# Designing a minibinder against the HalOD1 output domain-containing protein of Halostella

An arginine gives this site its character: it sits on a strand of the target between a leucine and a phenylalanine, so a positive charge is set among greasy neighbours. The target is a HalOD1 output domain-containing protein from Halostella, and the binder is a minibinder of 88 residues. Every structure and outcome here is computed, not measured: each effect is a structure prediction model's score for the interface, and no experiment has confirmed any of them.

Target sequence: MSSRNTLGTDASPFDYEMEPTERFSEAVIEAVTTVSDYEPVGVAGEDSRALSPLYDFVDPDALNALLGQTPDASKGADRLRFDYGEFAVTVESTGSVRVRPR

Starting binder sequence: HSEEEILEEAEREGETKVRAMNLLIRFLENGMEIEEVFNMFINAVKRIKSIYDYISDEIKERMKEAAERFKEFIKDEEKRRELEEAMN

The arginine is the target's R81, flanked by L80 and F82. Nearby, a target helix offers a nonpolar face of A62, L63 and L66, with the acids D59 and D61 close to one end.

In the starting model, the binder's first helix covers much of this surface. Its L23 rests on V58, A62, L63 and L66, while A20 and L24 touch L66. Its R19 forms salt bridges with D59 and D61, R26 hydrogen-bonds to the backbone of F57, and F27 lies against V58, L80 and F82. After a loop carrying M32, which covers L80 and R81, the second helix brings E36 to a salt bridge with R81 and M40 to D78 and L80.

Each round applies its substitutions to the working design, the best one so far.

## 1. K17V, F27Y, E36Q

This round changes K17 and F27 on the binder's first helix and E36 on its second. The variant is far less likely to bind, by the model, and the working design stays as it was. K17 only grazes the target's A65, but F27 covers V58, L80 and F82, and E36 pairs with R81. The model no longer settles on a reliable placement, so there are no new contacts to compare. One likely factor is charge: glutamine is neutral and cannot keep the salt bridge to R81. The three substitutions are not separated.

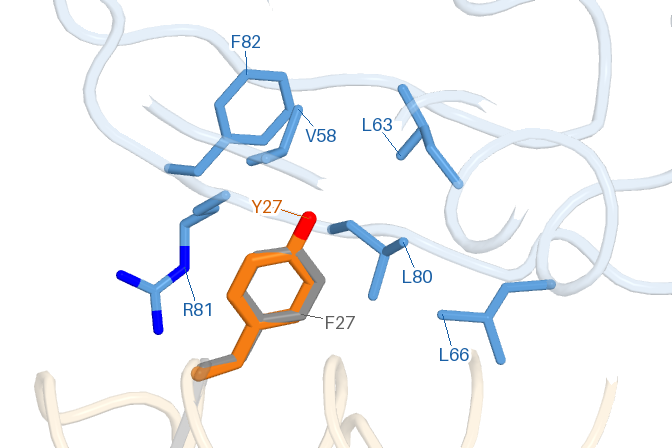
Close-up of F27Y laid onto the earlier design's pose, with the old side chain gray, the new one orange and the target's V58, L63, L66, L80, R81 and F82 blue. The close-ups each come from a single predicted structure, whose polar contacts are dashed; a bond that most other predictions lack is treated as absent in the text.

## 2. T16I, K49R

Here T16, early in the first helix, becomes isoleucine, and K49 on the second helix becomes arginine. The pair comes out ahead in the prediction, and both substitutions are carried forward. Residue 16 lightly touches the target's D61 and A65 before and after, and residue 49 has no steady contact in either model. Isoleucine is larger and less polar than threonine, which may suit the edge beside A65, but the listed contacts do not explain the gain.

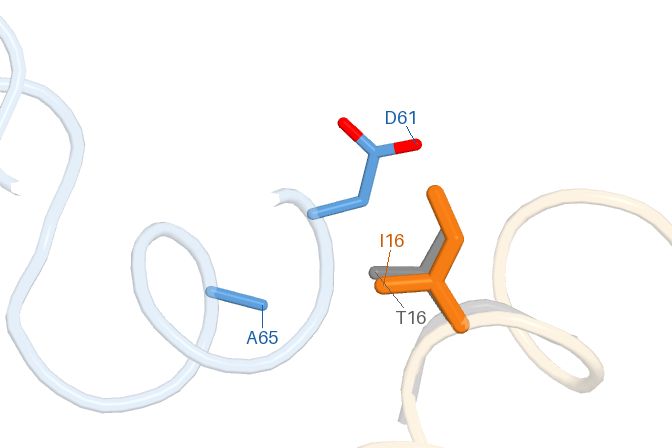
Close-up of T16I with the target's D61 and A65.

## 3. R19Y, M32T, M40N

Three contact residues change: R19 on the first helix, M32 in the loop and M40 on the second helix. Predicted binding is greatly reduced, and none of the three is kept. In the working design R19 forms salt bridges with D59 and D61, M32 covers L80 and R81, and M40 rests on L66, D78 and L80. The variant has no dependable pose. Tyrosine carries no positive charge to answer the two acids, which probably hurts, though the two methionine replacements may contribute as well.

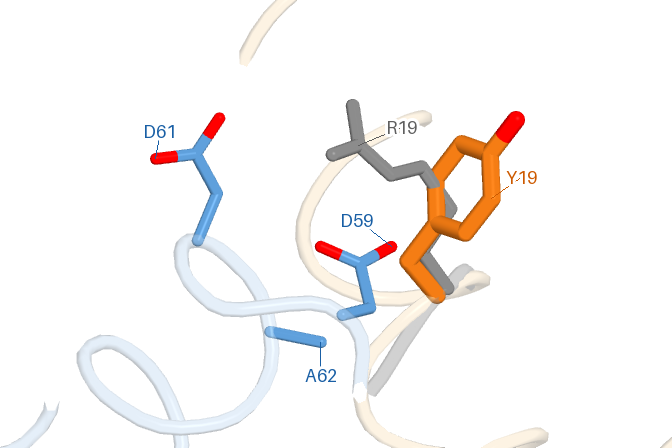
Close-up of R19Y laid onto the earlier design's pose, with the target's D59, D61 and A62.

## 4. E29K, I59V

E29 lies near the end of the first helix and I59 on the third. With both replaced, predicted binding is essentially unchanged, and the working design stays in place. Neither position has a steady target contact before or after, even though E29K reverses a charge. The one difference at the interface is that I16 now sits more firmly against the target's D61. Distance from the target is the likely reason so little happens.

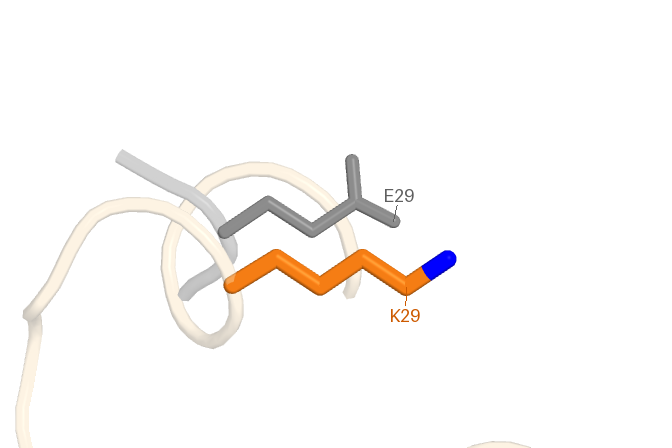
Close-up of E29K, where no target residue is close enough to be drawn.

## 5. A20Y, L24P, R26M

All three substitutions fall on the first helix, on the side that meets the target. The result is far inferior by the score, so the working design is retained. A20 is a small residue resting on A62 and L66, L24 also touches L66, and R26 lies lightly against F57. With the changes, the model cannot place the binder convincingly. Tyrosine is much larger than alanine and may not fit so close to the target helix, but the round cannot separate its effect from those of the proline and the methionine.

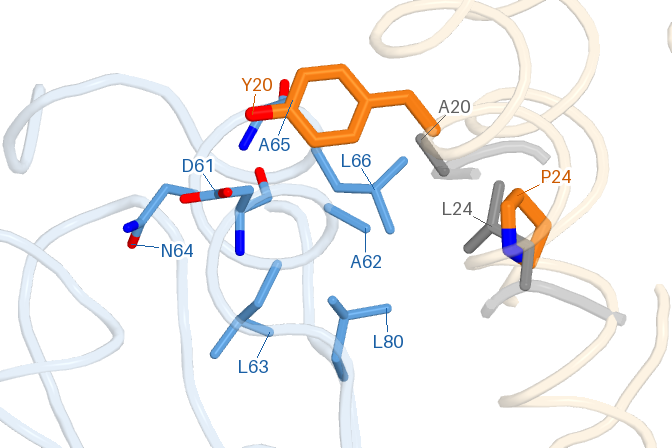
Close-up of A20Y and L24P laid onto the earlier design's pose, with the target's D61, A62, L63, N64, A65, L66 and L80.

## 6. I16L, L23Y, L24T

This set alters I16, L23 and L24, again on the first helix. The modelled interface deteriorates badly, and the substitutions are dropped. L23 is the broadest nonpolar contact of the three, covering V58, A62, L63 and L66; L24 adds to L66, and I16 touches D61 and A65 at the margin. None of these contacts can be traced in the variant, whose pose is unreliable. Tyrosine brings extra bulk and a polar hydroxyl to a greasy surface, a plausible part of the trouble.

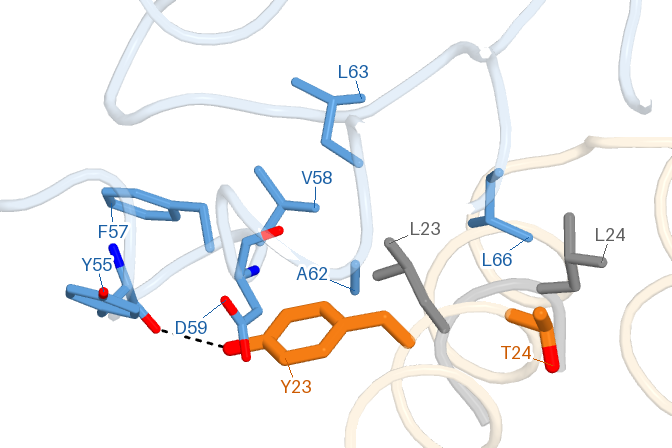
Close-up of L23Y and L24T with the target's Y55, F57, V58, D59, A62, L63 and L66.

## 7. K17Q, L24A, K46R

K17 and L24 change on the first helix, and K46 on the second. This combination is superior by the score, so Q17, A24 and R46 join the working design. Q17 still only brushes A65, A24 still touches L66, and residue 46 has no steady contact either way. Elsewhere, the binder's F27 now reaches L66, and R47 hydrogen-bonds to the backbone of A65. The smaller alanine may leave room for F27 to approach L66, although no single substitution can be credited.

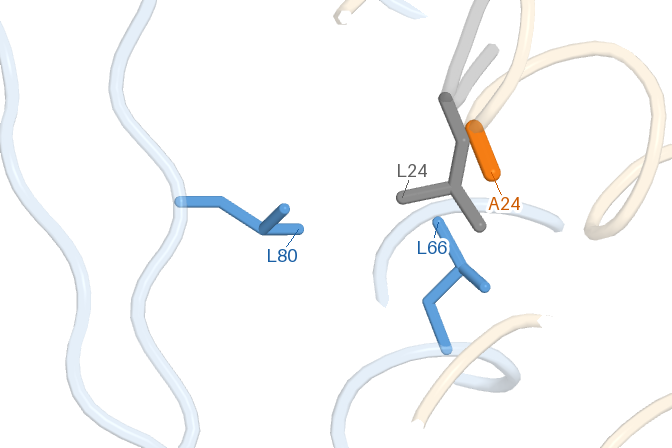
Close-up of L24A with the target's L66 and L80.

## 8. N39P, M40W, R47V

The second helix takes all three substitutions in this round. By the model, the variant is much less likely to bind, and the working design is unchanged. N39 lies at the margin near D78, M40 covers L66, D78 and L80, and R47 hydrogen-bonds to the backbone of A65. No trustworthy pose remains to show what replaces them. Tryptophan is considerably bulkier than methionine and may be too large for the space beside L66 and L80, but the other two changes could also matter.

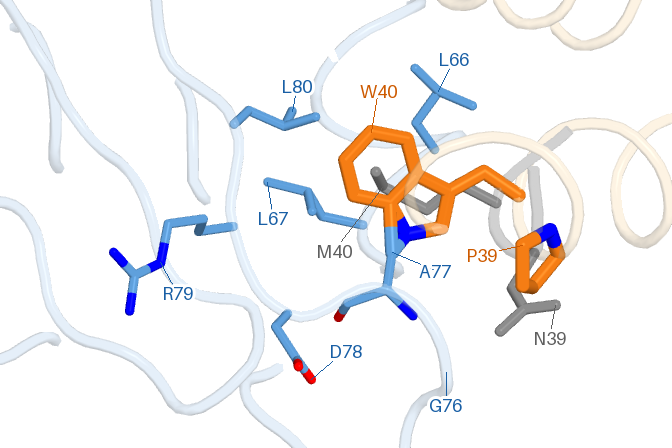
Close-up of M40W and N39P with the target's L66, L67, G76, A77, D78, R79 and L80.

## 9. Q17K, F27W

Q17 returns to lysine, and F27, further along the same helix, becomes tryptophan. The variant falls far behind in the prediction, and neither substitution is adopted. Q17 has only a slight contact with A65, whereas F27 rests on L66, L80 and F82. The predicted pose loses its reliability, so the new contacts are unknown. Tryptophan's larger ring system may be too big for this spot, but the return to lysine is not tested separately.

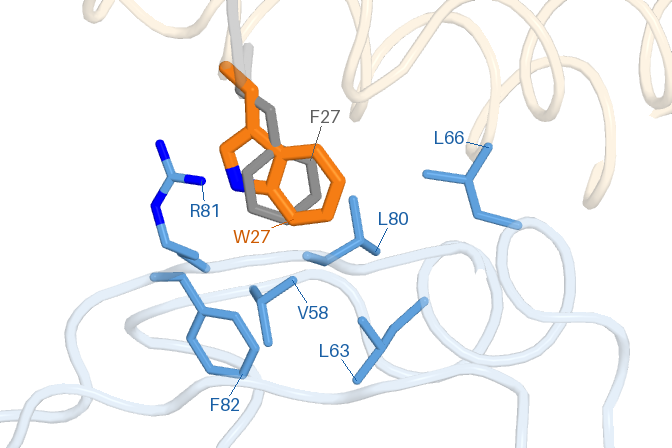
Close-up of F27W laid onto the earlier design's pose, with the target's V58, L63, L66, L80, R81 and F82.

## 10. L23W, A24S, M32I

L23 and A24 are neighbours on the first helix; M32 sits in the loop that follows. Predicted binding is sharply reduced, and the working design carries on without these changes. This time the contacts can be compared. W23 keeps V58 and A62 and meets D59, but loses L63 and L66. S24 only skims L66, I32 loses L80 and keeps a light touch on R81, and F27 comes away from F82. The bulk of tryptophan probably fits the leucine's place poorly, though the losses are shared among all three sites.

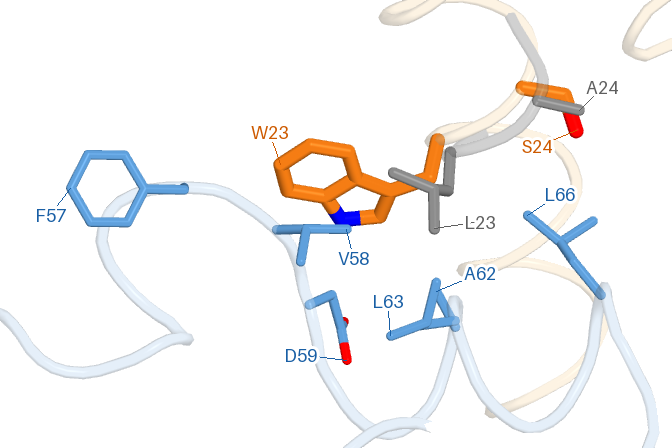
Close-up of L23W and A24S with the target's F57, V58, D59, A62, L63 and L66.

## 11. R19F, A24L, F27Y

Three first-helix positions change, with residue 24 going back to leucine. The outcome is far inferior by the score, and the working design holds. R19 is the binder's partner for D59 and D61, A24 touches L66, and F27 covers L66, L80 and F82. The model gives no firm placement for the variant. Phenylalanine has no charge with which to pair with the acids, a likely contributor, while the effects of A24L and F27Y remain tangled with it.

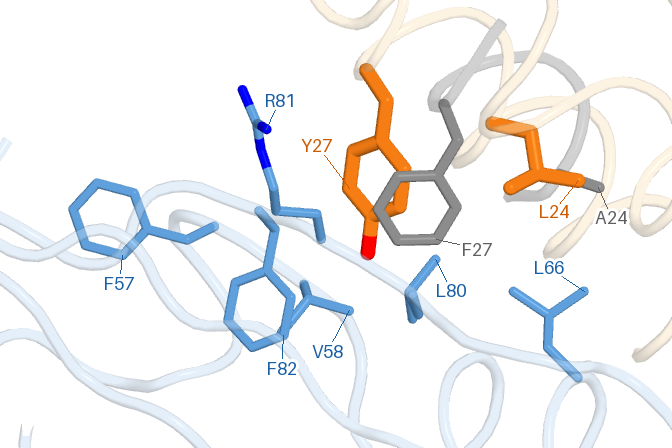
Close-up of F27Y and A24L with the target's F57, V58, L66, L80, R81 and F82.

## 12. I16H, L23S, V37N

Each substitution here puts a more polar side chain in place of a nonpolar one: two on the first helix, and V37N on the second. The modelled interface deteriorates severely, and all three are left out. I16 rests on D61, L23 spans V58, A62, L63 and L66, and V37 lightly meets L80. The variant has no believable pose. Serine is both smaller and more polar than leucine, so it probably cannot cover the same greasy patch.

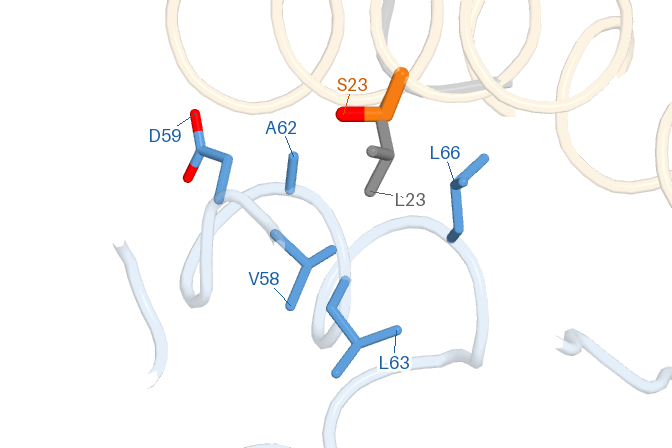
Close-up of L23S laid onto the earlier design's pose, with the target's V58, D59, A62, L63 and L66.

## 13. F27V, E36A, M40F

F27 on the first helix is joined by E36 and M40 on the second. The variant comes out clearly behind in the prediction, and the working design keeps its original residues. The binder shifts on the target. V27 retains only L80, A36 gives up the salt bridge with R81 for faint contacts with A77 and D78, and F40 meets L66 and G76. A24 also loses L66, and R47 loses the backbone of A65. Alanine's lack of charge at R81 is one probable cost among several.

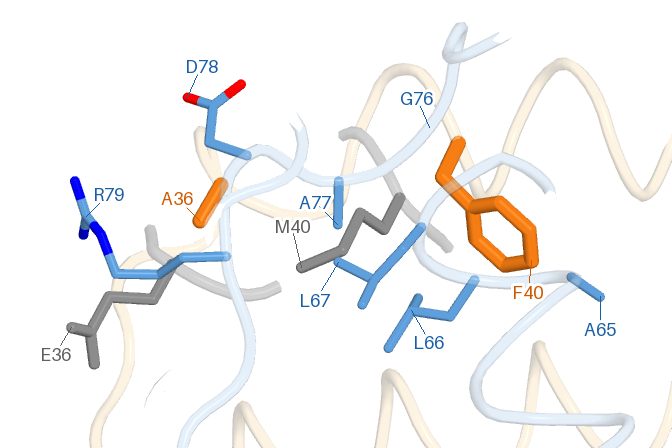
Close-up of M40F and E36A with the target's A65, L66, L67, G76, A77, D78 and R79.

## 14. A20K, F27T, R47I

A20 and F27 on the first helix and R47 on the second are replaced together. Binding is far less likely, by the model, and nothing is carried forward. A20 sits on A62 and L66, F27 on L66, L80 and F82, and R47 hydrogen-bonds to the backbone of A65. With no secure pose, the fate of those contacts is unknown. Lysine is long and charged where a small nonpolar residue faces A62 and L66, which may well be unfavourable.

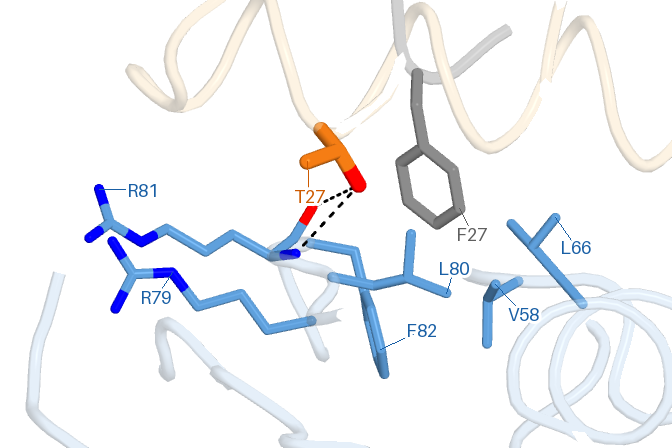
Close-up of F27T with the target's V58, L66, R79, L80, R81 and F82.

## 15. Q17L, L28I, R47A

Q17 and L28 lie on the first helix and R47 on the second. Predicted binding is about the same, so the working design is not replaced. L17 touches A65 as lightly as Q17 does, and residue 28 has no steady contact in either model. A47 loses the hydrogen bond to the backbone of A65, while F27 gains contact with R81. That polar link may therefore matter little, or its loss may be offset by the other changes.

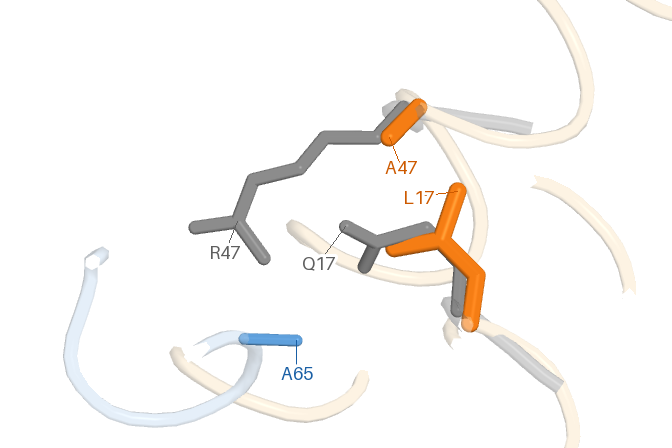
Close-up of R47A and Q17L with the target's A65.

## 16. E8R, F27E, L28V

All three substitutions lie on the first helix: E8 near its start, F27 and L28 near its end. The modelled interface improves, and R8, E27 and V28 enter the working design. Positions 8 and 28 have no steady target contact before or after. E27 keeps L80 and F82 but gives up L66; L23 gains L80, and M40 loses it. A negative charge in the neighbourhood of R81 may be welcome, but no salt bridge between them appears, and the contacts do not settle the cause.

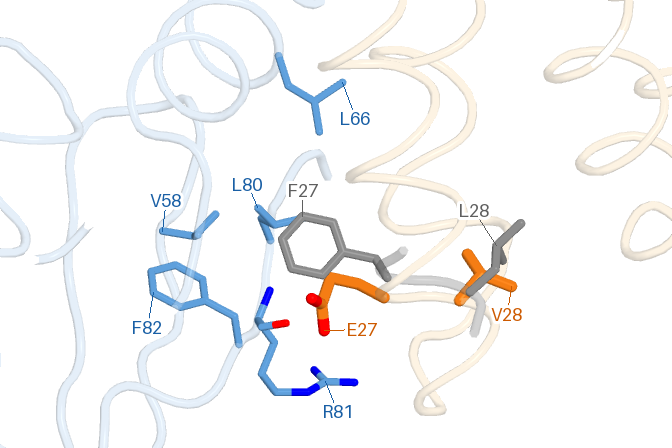
Close-up of F27E and L28V with the target's V58, L66, L80, R81 and F82.

## 17. L23H, R26Q, E36Y

Two first-helix residues and one on the second helix change together. Predicted binding drops heavily, and the working design remains. Before the change, L23 covers V58, A62, L63, L66 and L80, and R26 hydrogen-bonds to the backbone of F57. E36 forms salt bridges with R79 and R81, and its backbone hydrogen-bonds to that of R79. The variant's placement is not credible. Tyrosine lacks the negative charge that faces the two arginines, one likely loss among the three.

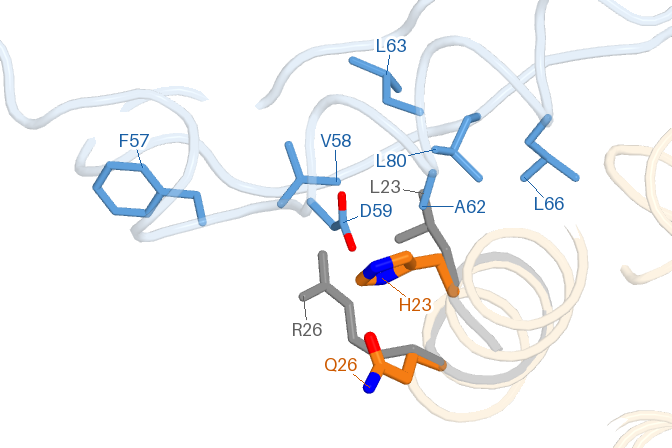
Close-up of L23H and R26Q laid onto the earlier design's pose, with the target's F57, V58, D59, A62, L63, L66 and L80.

## 18. E27F, N39P, K64R

Residue 27 returns to phenylalanine, N39 on the second helix becomes proline, and K64 on the third becomes arginine. The variant is plainly inferior by the score, and the working design is kept. F27 touches more of the target than E27 does, reaching L66, L80, R81 and F82. P39, however, loses the hydrogen bond to the backbone of K75 and only skims D78. M40 gains L80, L23 loses it, and residue 64 has no steady contact. Proline's side chain has no polar group to replace asparagine's, which may outweigh the added contact at 27.

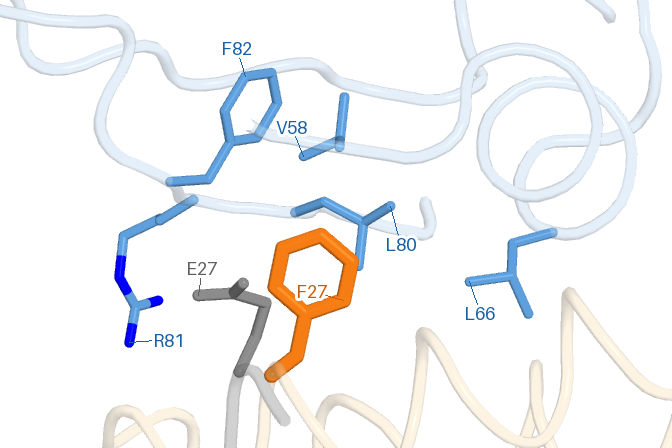
Close-up of E27F with the target's V58, L66, L80, R81 and F82.

## The final design

The best design is the one that emerges from round 16. It differs from the start by T16I, K17Q, L24A, K46R, K49R, E8R, F27E and L28V, and its predicted binding is far better than the starting design's.

Final binder sequence: HSEEEILREAEREGEIQVRAMNLAIREVENGMEIEEVFNMFINAVRRIRSIYDYISDEIKERMKEAAERFKEFIKDEEKRRELEEAMN

Its modelled interface is confident. Besides the contacts already described, Q17 hydrogen-bonds to Q69, N43 rests on Q69, and E82 on the fourth helix forms a salt bridge with K75.

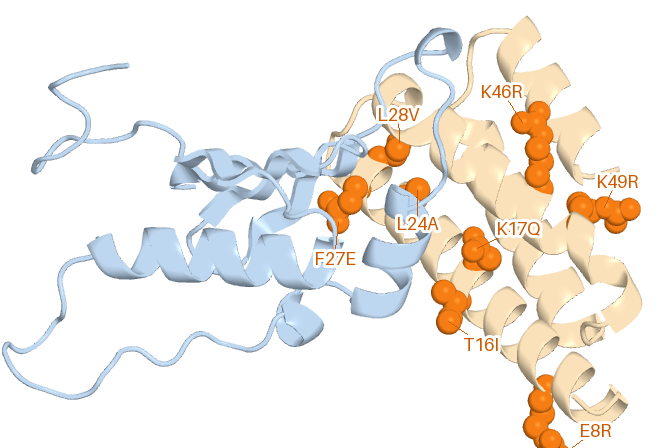
The whole final complex, with the target pale blue, the binder pale orange and the side chains that differ from the start shown as orange spheres.

## What this target wants from a binder

The predictions favor a first helix with a nonpolar centre and a positive charge toward the acids. Leucine at 23 suits the patch of V58, A62, L63 and L66; tyrosine, tryptophan, serine and histidine all appear in variants that do far worse. Small residues suit the positions around it. Alanine at 20 is best left alone, and alanine at 24 arrives with a gain, although leucine also serves there in the starting design. Arginine at 19 matches D59 and D61, and both uncharged aromatic replacements accompany heavy losses. Arginine at 26, which reaches the backbone of F57, also looks worth keeping.

Toward the strands, the predictions favor glutamate at 36, facing R79 and R81: glutamine, alanine and tyrosine all coincide with losses. Methionine at 32 and 40 is the safest choice among those tried, and asparagine at 39 is preferable to proline. Position 27 is less clear. Glutamate belongs to the best design, while tyrosine, tryptophan, valine and threonine appear only in losing sets, and the return to phenylalanine is tested only alongside N39P.

Some sites look tolerant. Position 17 takes glutamine or leucine, alanine at 47 costs nothing visible in its one combination, and changes at 29 and 59, away from the target, leave the prediction level.

The things to avoid are bulk or charge at 20, polar or oversized side chains at 23, and loss of the charges at 19 and 36. Every round changes several residues at once, so these are patterns across combinations, not proven effects of single substitutions.